Ranking minibinder variants against urease accessory protein UreD

The surface this binder covers on urease accessory protein UreD has three parts: a largely nonpolar stretch of loop and helix at the N-terminus, a set of strands where charged side chains flank a phenylalanine, and a proline-rich loop near the C-terminus.

The target sequence is: MVSLPAILTPHAVTVRRLTGEGAHGPVHAGPVTLRRVRVEATTRLVRDRTGAETTSTARLFTRPEHGPVPPGSLVLLDEGTALERWATVISAAHQYTPPAPEHYDHALT

The binder, a helical protein of 79 residues, meets this surface mainly with its first and third helices. Its starting sequence is: SSAERRRQAAELRAFLQEIYRRMPGGEEFAEKVRKASDERLLGQADEMWRAMREAQAKGIPDPEATRELARKFEAILSQ

Predicted complex (target, then binder):
């Protein structure tokens, strides 16, 4: 199994993983930095976890060792720039179909 | 650094060669990857990644999608 090459995964993001639902809405874990990931700014229609079509404006590709970043988790994009924002994971797909390397593909708001 | 670039190219080369090995007719493409310069491989990495993801959306390892991916990689490396 070939992993994603480092040249393709030059980015880092901060994530706050969705851990549950509280009395005042979603509950997220504390921030964790994931390094050696890939962020792409692309607009596409995706289906959310309820099956509704929604617009995604970014994608996050992570490696298996990063662990899951489930739908509803928060991802800090463009940290330190004027475009800095928290995005929400709309969907996450485990891509394990050789010849493609194993990775996770997240649609972000 | 020159050493870092060589490591990155070697990693990318191994990645592409593994993908080609699993394709029908992929040995010809693996030879092209072996012969390509480090600079050519590193300069084309993003385009090859995007082509692979398009093929995944079409359903690799379906034979037709796999052949289409192979043609795209060859075109990219021939530019």
């Amino acid at each position: 199994m070939v992993s994603l090459p480092a040249i393709l995964t030059p980015h880092a993001v901060t994530v706050r993983r969705l851990t549950g639902e509280g009395a005042h809405g979603p509950v997220h874990a504390g921030p964790v930095t994931l390094r050696r990931v890939r962020v792409e700014a692309t607009t596409r229609l995706v289906r959310d976890r309820t099956g509704a079509e929604t617009t995604s404006t970014a994608r996050l590709f992570t490696r298996p060792e990063h662990g899951p970043v489930p739908p509803g988790s928060l991802v800090l994009l463009d940290e330190g720039t004027a475009l800095e924002r928290w995005a929400t994971v709309i969907s996450a797909a485990h891509q394990y179909t050789p010849p493609a390397p194993e990775h996770y593909d997240h649609a972000l708001t | 650094s020159s050493a870092e670039r060589r490591r990155q190219a070697a990693e990318l080369r191994a990645f592409l060669q593994e993908i080609y090995r699993r394709m029908p007719g992929g040995e010809e493409f693996a030879e092209k990857v072996r012969k390509a310069s480090d600079e050519r491989l590193l300069g084309q990495a993003d385009e090859m990644w995007r082509a692979m993801r398009e093929a995944q959306a079409k359903g690799i390892p379906d034979p037709e999608a796999t052949r289409e991916l192979a043609r795209k990689f060859e075109a990219i490396l021939s530019q």

Every structure and every effect on binding described here comes from a model that predicts complexes and assesses their interfaces, and none is measured. Each candidate is built from the current lead, the best design so far, and compared with it. Substitutions always refer to the binder.

Q: What does E18→D, in the first helix, do to the starting design?

A: Computed binding stays about level. Glutamate rests against target V2, and aspartate, with the same charge and one carbon fewer, still reaches it. The starting design remains the current lead.

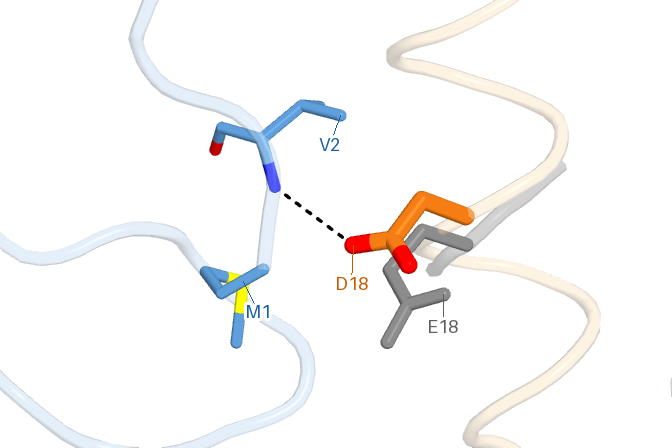
E18→D beside target M1 and V2, with the old side chain gray, the new one orange and target residues blue. Here and below, any dashes link polar atoms that lie close in one sampled model; the text follows the consensus of the predictions, so the two can differ.

Q: What follows from shortening a side chain in both the first and third helices, with E11→A + R53→S?

A: The candidate ranks about the same and is not kept. Binder E11 lies against target P5 and hydrogen bonds to the backbone of target A6, whereas alanine holds no lasting contact. Serine keeps R53's contact with target F61, but gives up both a salt bridge to target E40 and a close approach to the like-charged target R59. Binder Q8 also picks up target I7. Losses and gains may be cancelling.

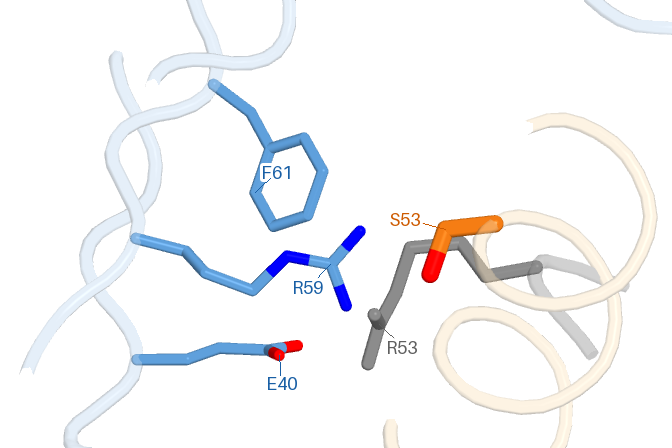
R53→S with target E40, R59 and F61.

Q: How does a smaller aromatic ring fare in the third helix, with W49→F?

A: The ranking hardly moves, so the current lead stands. Tryptophan sits among target L4, L8, R38, F61 and H103 and donates a hydrogen bond to target E40. Phenylalanine loses H103 and the hydrogen bond but keeps the rest, which appears to be enough in this design.

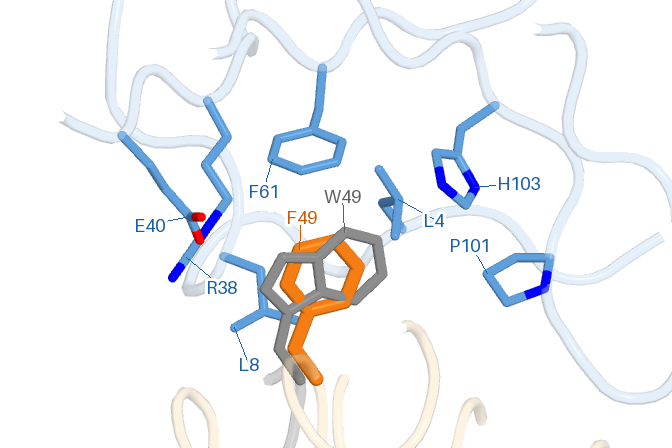
W49→F among target L4, L8, R38, E40, F61, P101 and H103.

Q: What about L12→M + W49→V, which changes both helices but keeps the side chains nonpolar?

A: Computed binding goes down sharply, and the pair is dropped. In the current lead, binder L12 touches target P5, while W49 spans the target's N-terminal stretch and strands. The candidate cannot be placed reliably, so its contacts are unknown. Valine may be too small to replace the ring, though this pair cannot separate the two effects.

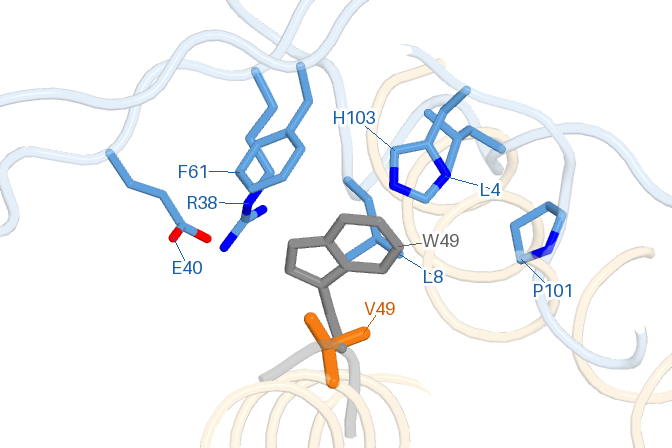
W49→V overlaid on the earlier pose, near target L4, L8, R38, F61 and H103.

Q: And W49→L alone?

A: This ranks far worse, and tryptophan stays. Again no dependable pose emerges, but here one substitution is responsible. Since phenylalanine is tolerated and leucine is not, the patch around target L8, R38 and F61 seems to need a broad, flat ring as well as nonpolar character.

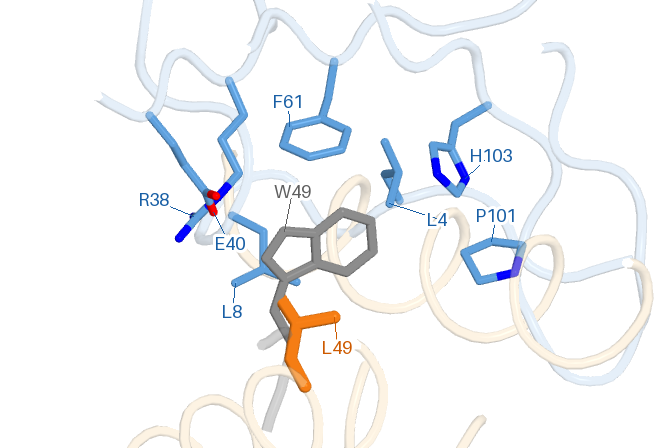
W49→L overlaid on the earlier pose, near target L4, L8, R38, F61 and H103.

Q: What happens with P61→L, in a loop of the binder?

A: Predicted binding is essentially unchanged. The binder's proline only grazes target T97 and P98, and leucine only grazes P98. Neither offers much to the interface, and the substitution is not carried forward.

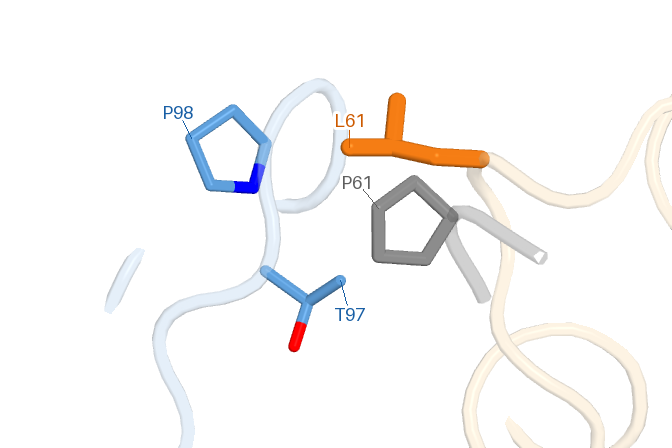
Binder P61→L beside target T97 and P98.

Q: What does E11→A do by itself?

A: It is predicted to diminish binding and is set aside. Alanine cannot make glutamate's hydrogen bond to the backbone of target A6, it offers less surface to target P5, and the candidate's placement is uncertain. The same substitution is neutral alongside R53→S, which suggests that the serine offsets a cost at position 11.

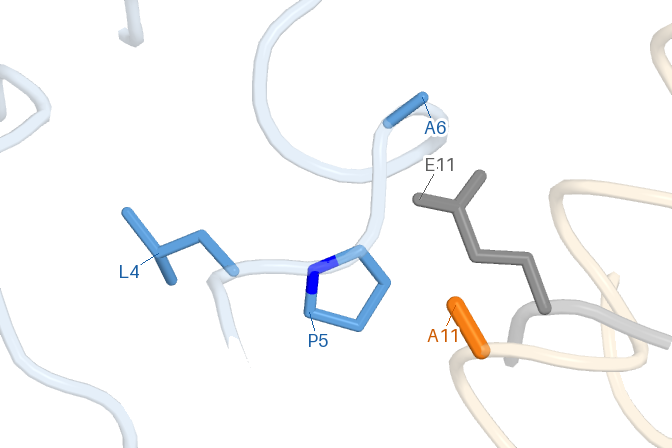
E11→A with target L4, P5 and A6.

Q: Suppose the third helix loses a charge but keeps the side chain's shape, through D46→N?

A: The two designs rank about evenly, and aspartate is retained. Its salt bridge with target R38 becomes a hydrogen bond from asparagine. Elsewhere, binder E11 gains a salt bridge to target R36, and binder A45 meets target I7. A neutral polar partner for R38 seems acceptable, perhaps helped by those additions.

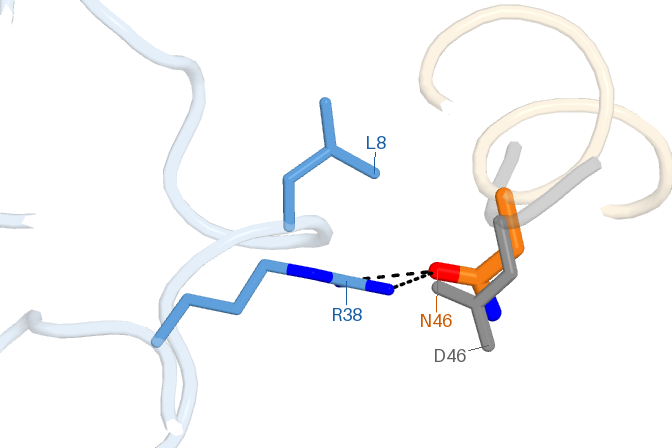
D46→N with target L8 and R38.

Q: How does R53→T, further along that helix, compare?

A: Computed binding goes up, and this candidate becomes the current lead. Threonine keeps the contact with target F61 while shedding both the salt bridge to target E40 and the positive charge near target R59. Relief of that repulsion plausibly outweighs the lost bridge, which would also fit the apparent compensation by serine.

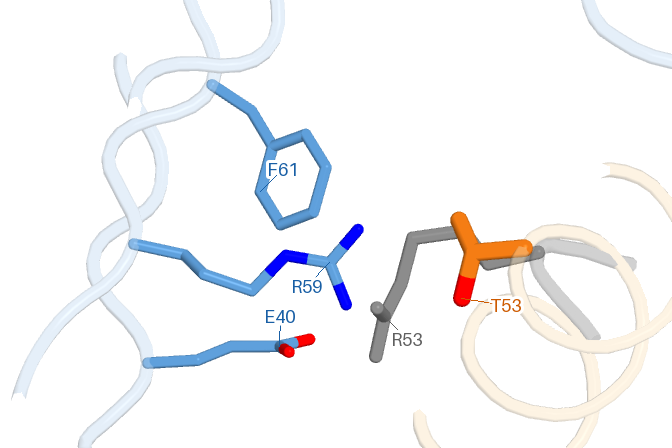
R53→T with target E40, R59 and F61.

Q: With T53 in place, what comes of adding an arginine to each of the two helices, E11→R + Q56→R?

A: The pair is predicted to destabilize the complex severely, and neither is kept. Beforehand, binder E11 engages target P5 and A6, and binder Q56 rests on target A100. Afterwards there is no trustworthy pose to inspect. An arginine side chain cannot accept a backbone hydrogen bond as glutamate can, but either substitution could be at fault.

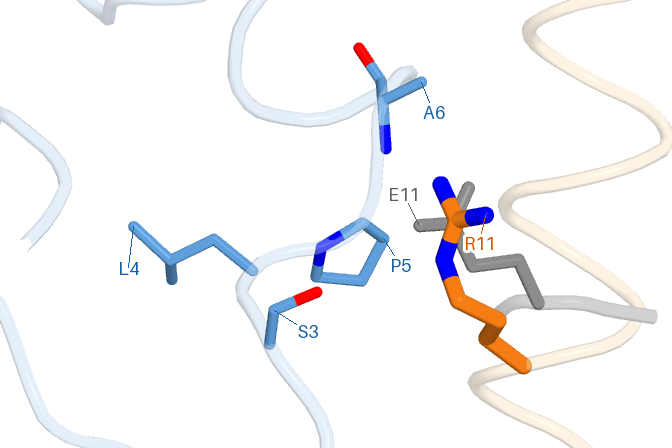
E11→R overlaid on the earlier pose, with target S3, L4, P5 and A6.

Q: What about L12→F + E18→K, both in the first helix?

A: This candidate ranks better and takes over as the current lead. Binder F12 touches target P5 and I7, as leucine does in the preceding lead, and K18 touches target V2, as glutamate does. Binder A45 gains target I7, while binder I60 loses target P99. A larger ring may cover the nonpolar N-terminal stretch more fully, but the contacts do not settle the cause, and neither substitution can take sole credit.

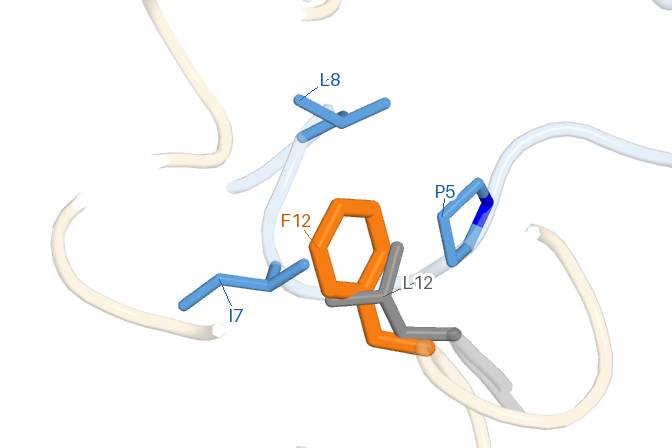
L12→F with target P5, I7 and L8.

Q: What is the effect of a large aromatic residue at position 46, through D46→W?

A: Predicted binding drops steeply, so D46 stays. Tryptophan cannot form the salt bridge to target R38, and the binder no longer has a well-defined placement. Given that asparagine is tolerated, bulk or the loss of a compact polar partner is a likelier cause than loss of charge alone.

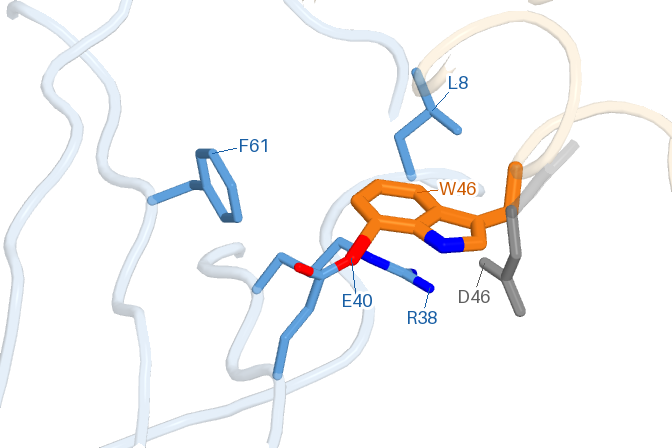
D46→W with target L8, R38, E40 and F61.

Q: How does W49→F fare when made in the current lead?

A: This time it ranks worse, and tryptophan is kept. Here W49 contacts target L4, L8, R38, F61, P101 and H103, and phenylalanine misses the last two. Tryptophan's added reach to P101 may be why the smaller ring now has a cost. A substitution that is neutral in one design need not be neutral in another.

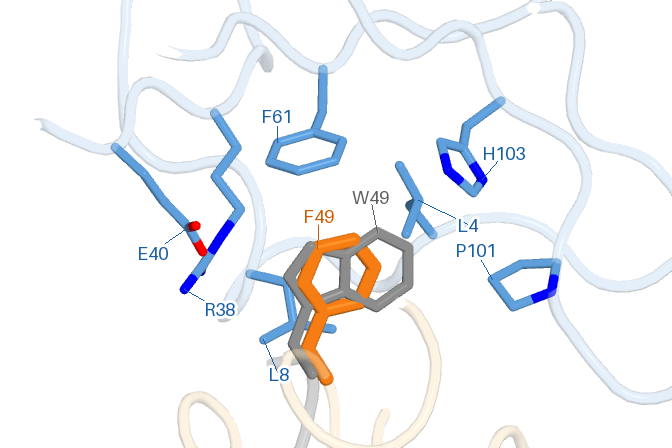
W49→F among target L4, L8, R38, E40, F61, P101 and H103.

Q: What does D62→L, in the fourth helix, do?

A: It is predicted to boost binding greatly, and the candidate becomes the current lead. Aspartate has no consistent contact with the target, whereas leucine settles against target P99. A nonpolar side chain suits a proline ring, which probably explains part of the gain. Other contacts shift too: binder F12 reaches target L8, binder I19 reaches target A100 as binder M52 leaves it, and binder R50 forms a salt bridge with target E40.

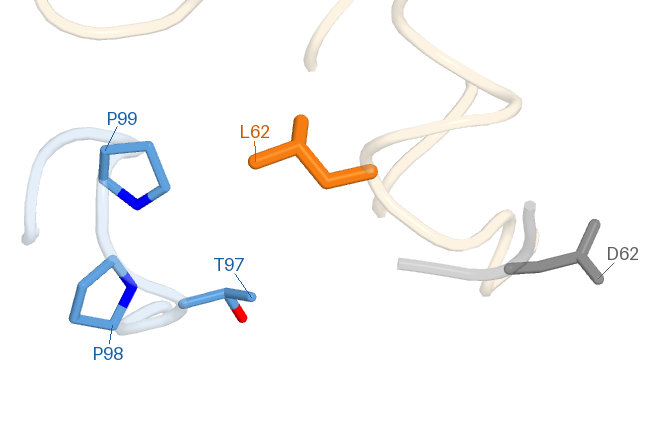
D62→L with target T97, P98 and P99, the old binder overlaid on the new pose.

Q: What if position 53 carries a negative charge, with T53→E?

A: Computed binding goes down a long way, and threonine remains. Glutamate keeps the contact with target F61 and even adds a salt bridge to target R59, but it lands near the negative target D105. Binder I19 also loses target A100, and binder W49 loses target P101, which binder M52 picks up. Both arginine and glutamate meet a like charge here, so a small neutral residue may be the best fit for these mixed surroundings.

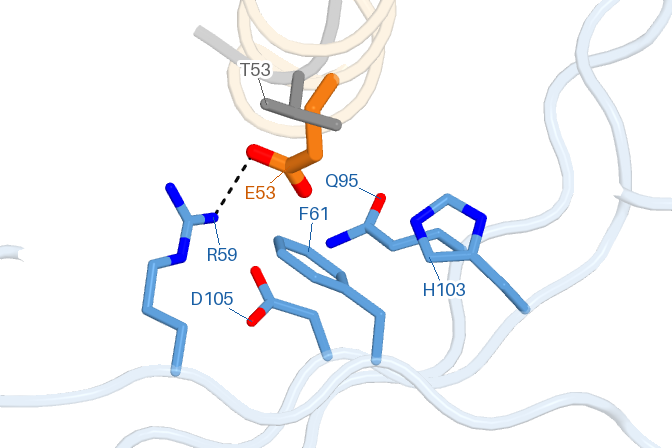
T53→E with target R59, F61, Q95, H103 and D105.

Q: How does E11→W, in the first helix, compare?

A: It ranks far worse and is not adopted. Glutamate's contacts with target P5 and the A6 backbone give way to a complex too uncertain to interpret. Like alanine, tryptophan lacks a side-chain acceptor for that hydrogen bond, and its bulk may add to the penalty.

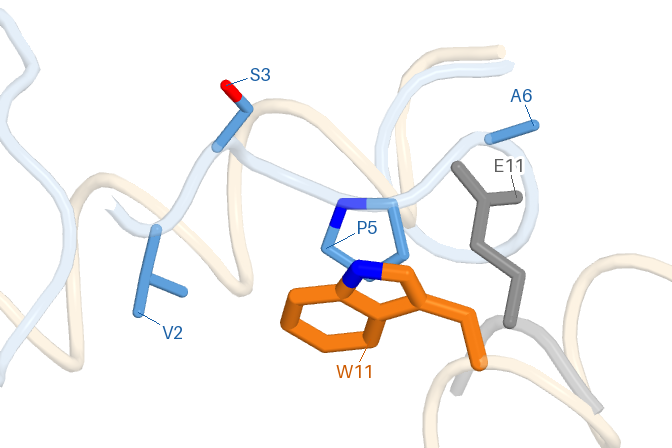
E11→W overlaid on the earlier pose, with target V2, S3, P5 and A6.

The best design of the series carries L12→F + E18→K + R53→T + D62→L. It ranks far better than the start, and its interface is predicted with confidence.

Its sequence is: SSAERRRQAAEFRAFLQKIYRRMPGGEEFAEKVRKASDERLLGQADEMWRAMTEAQAKGIPLPEATRELARKFEAILSQ

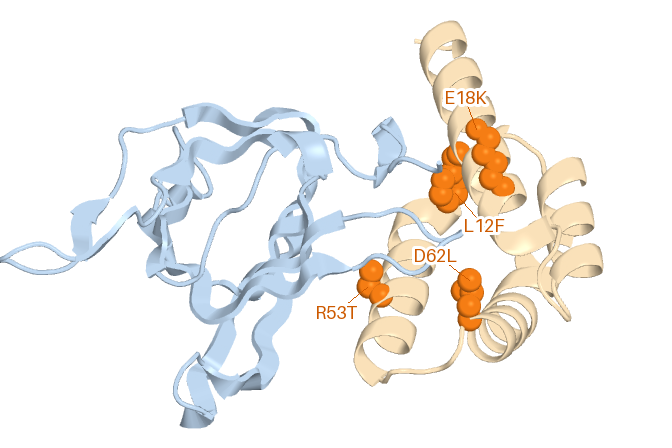
The whole final complex, with the target pale blue, the binder pale orange and side chains that differ from the start as orange spheres.

Along the target's N-terminal stretch, the predictions favor a nonpolar face, supplied by binder F12, F15, I19, L42 and A45, together with glutamate at position 11 to hydrogen bond to the backbone of target A6. Binder position 18 touches target V2 with either charge, and the benefit of K18 and F12 is seen only as a pair. At the proline-rich loop, the predictions strongly favor leucine over aspartate at binder position 62, where it joins binder I19 and M23 around target P99.

Over the strands, the predictions favor a large aromatic residue at binder position 49, preferably tryptophan, which touches all three parts of the site. They also favor a compact polar partner for target R38 at position 46, aspartate or asparagine, and a small neutral residue such as threonine at position 53, against target F61. The choices to avoid in the binder are an aliphatic residue at 49, a bulky ring at 46, replacement of the glutamate at 11, and a charge of either sign at 53, even one that makes a salt bridge.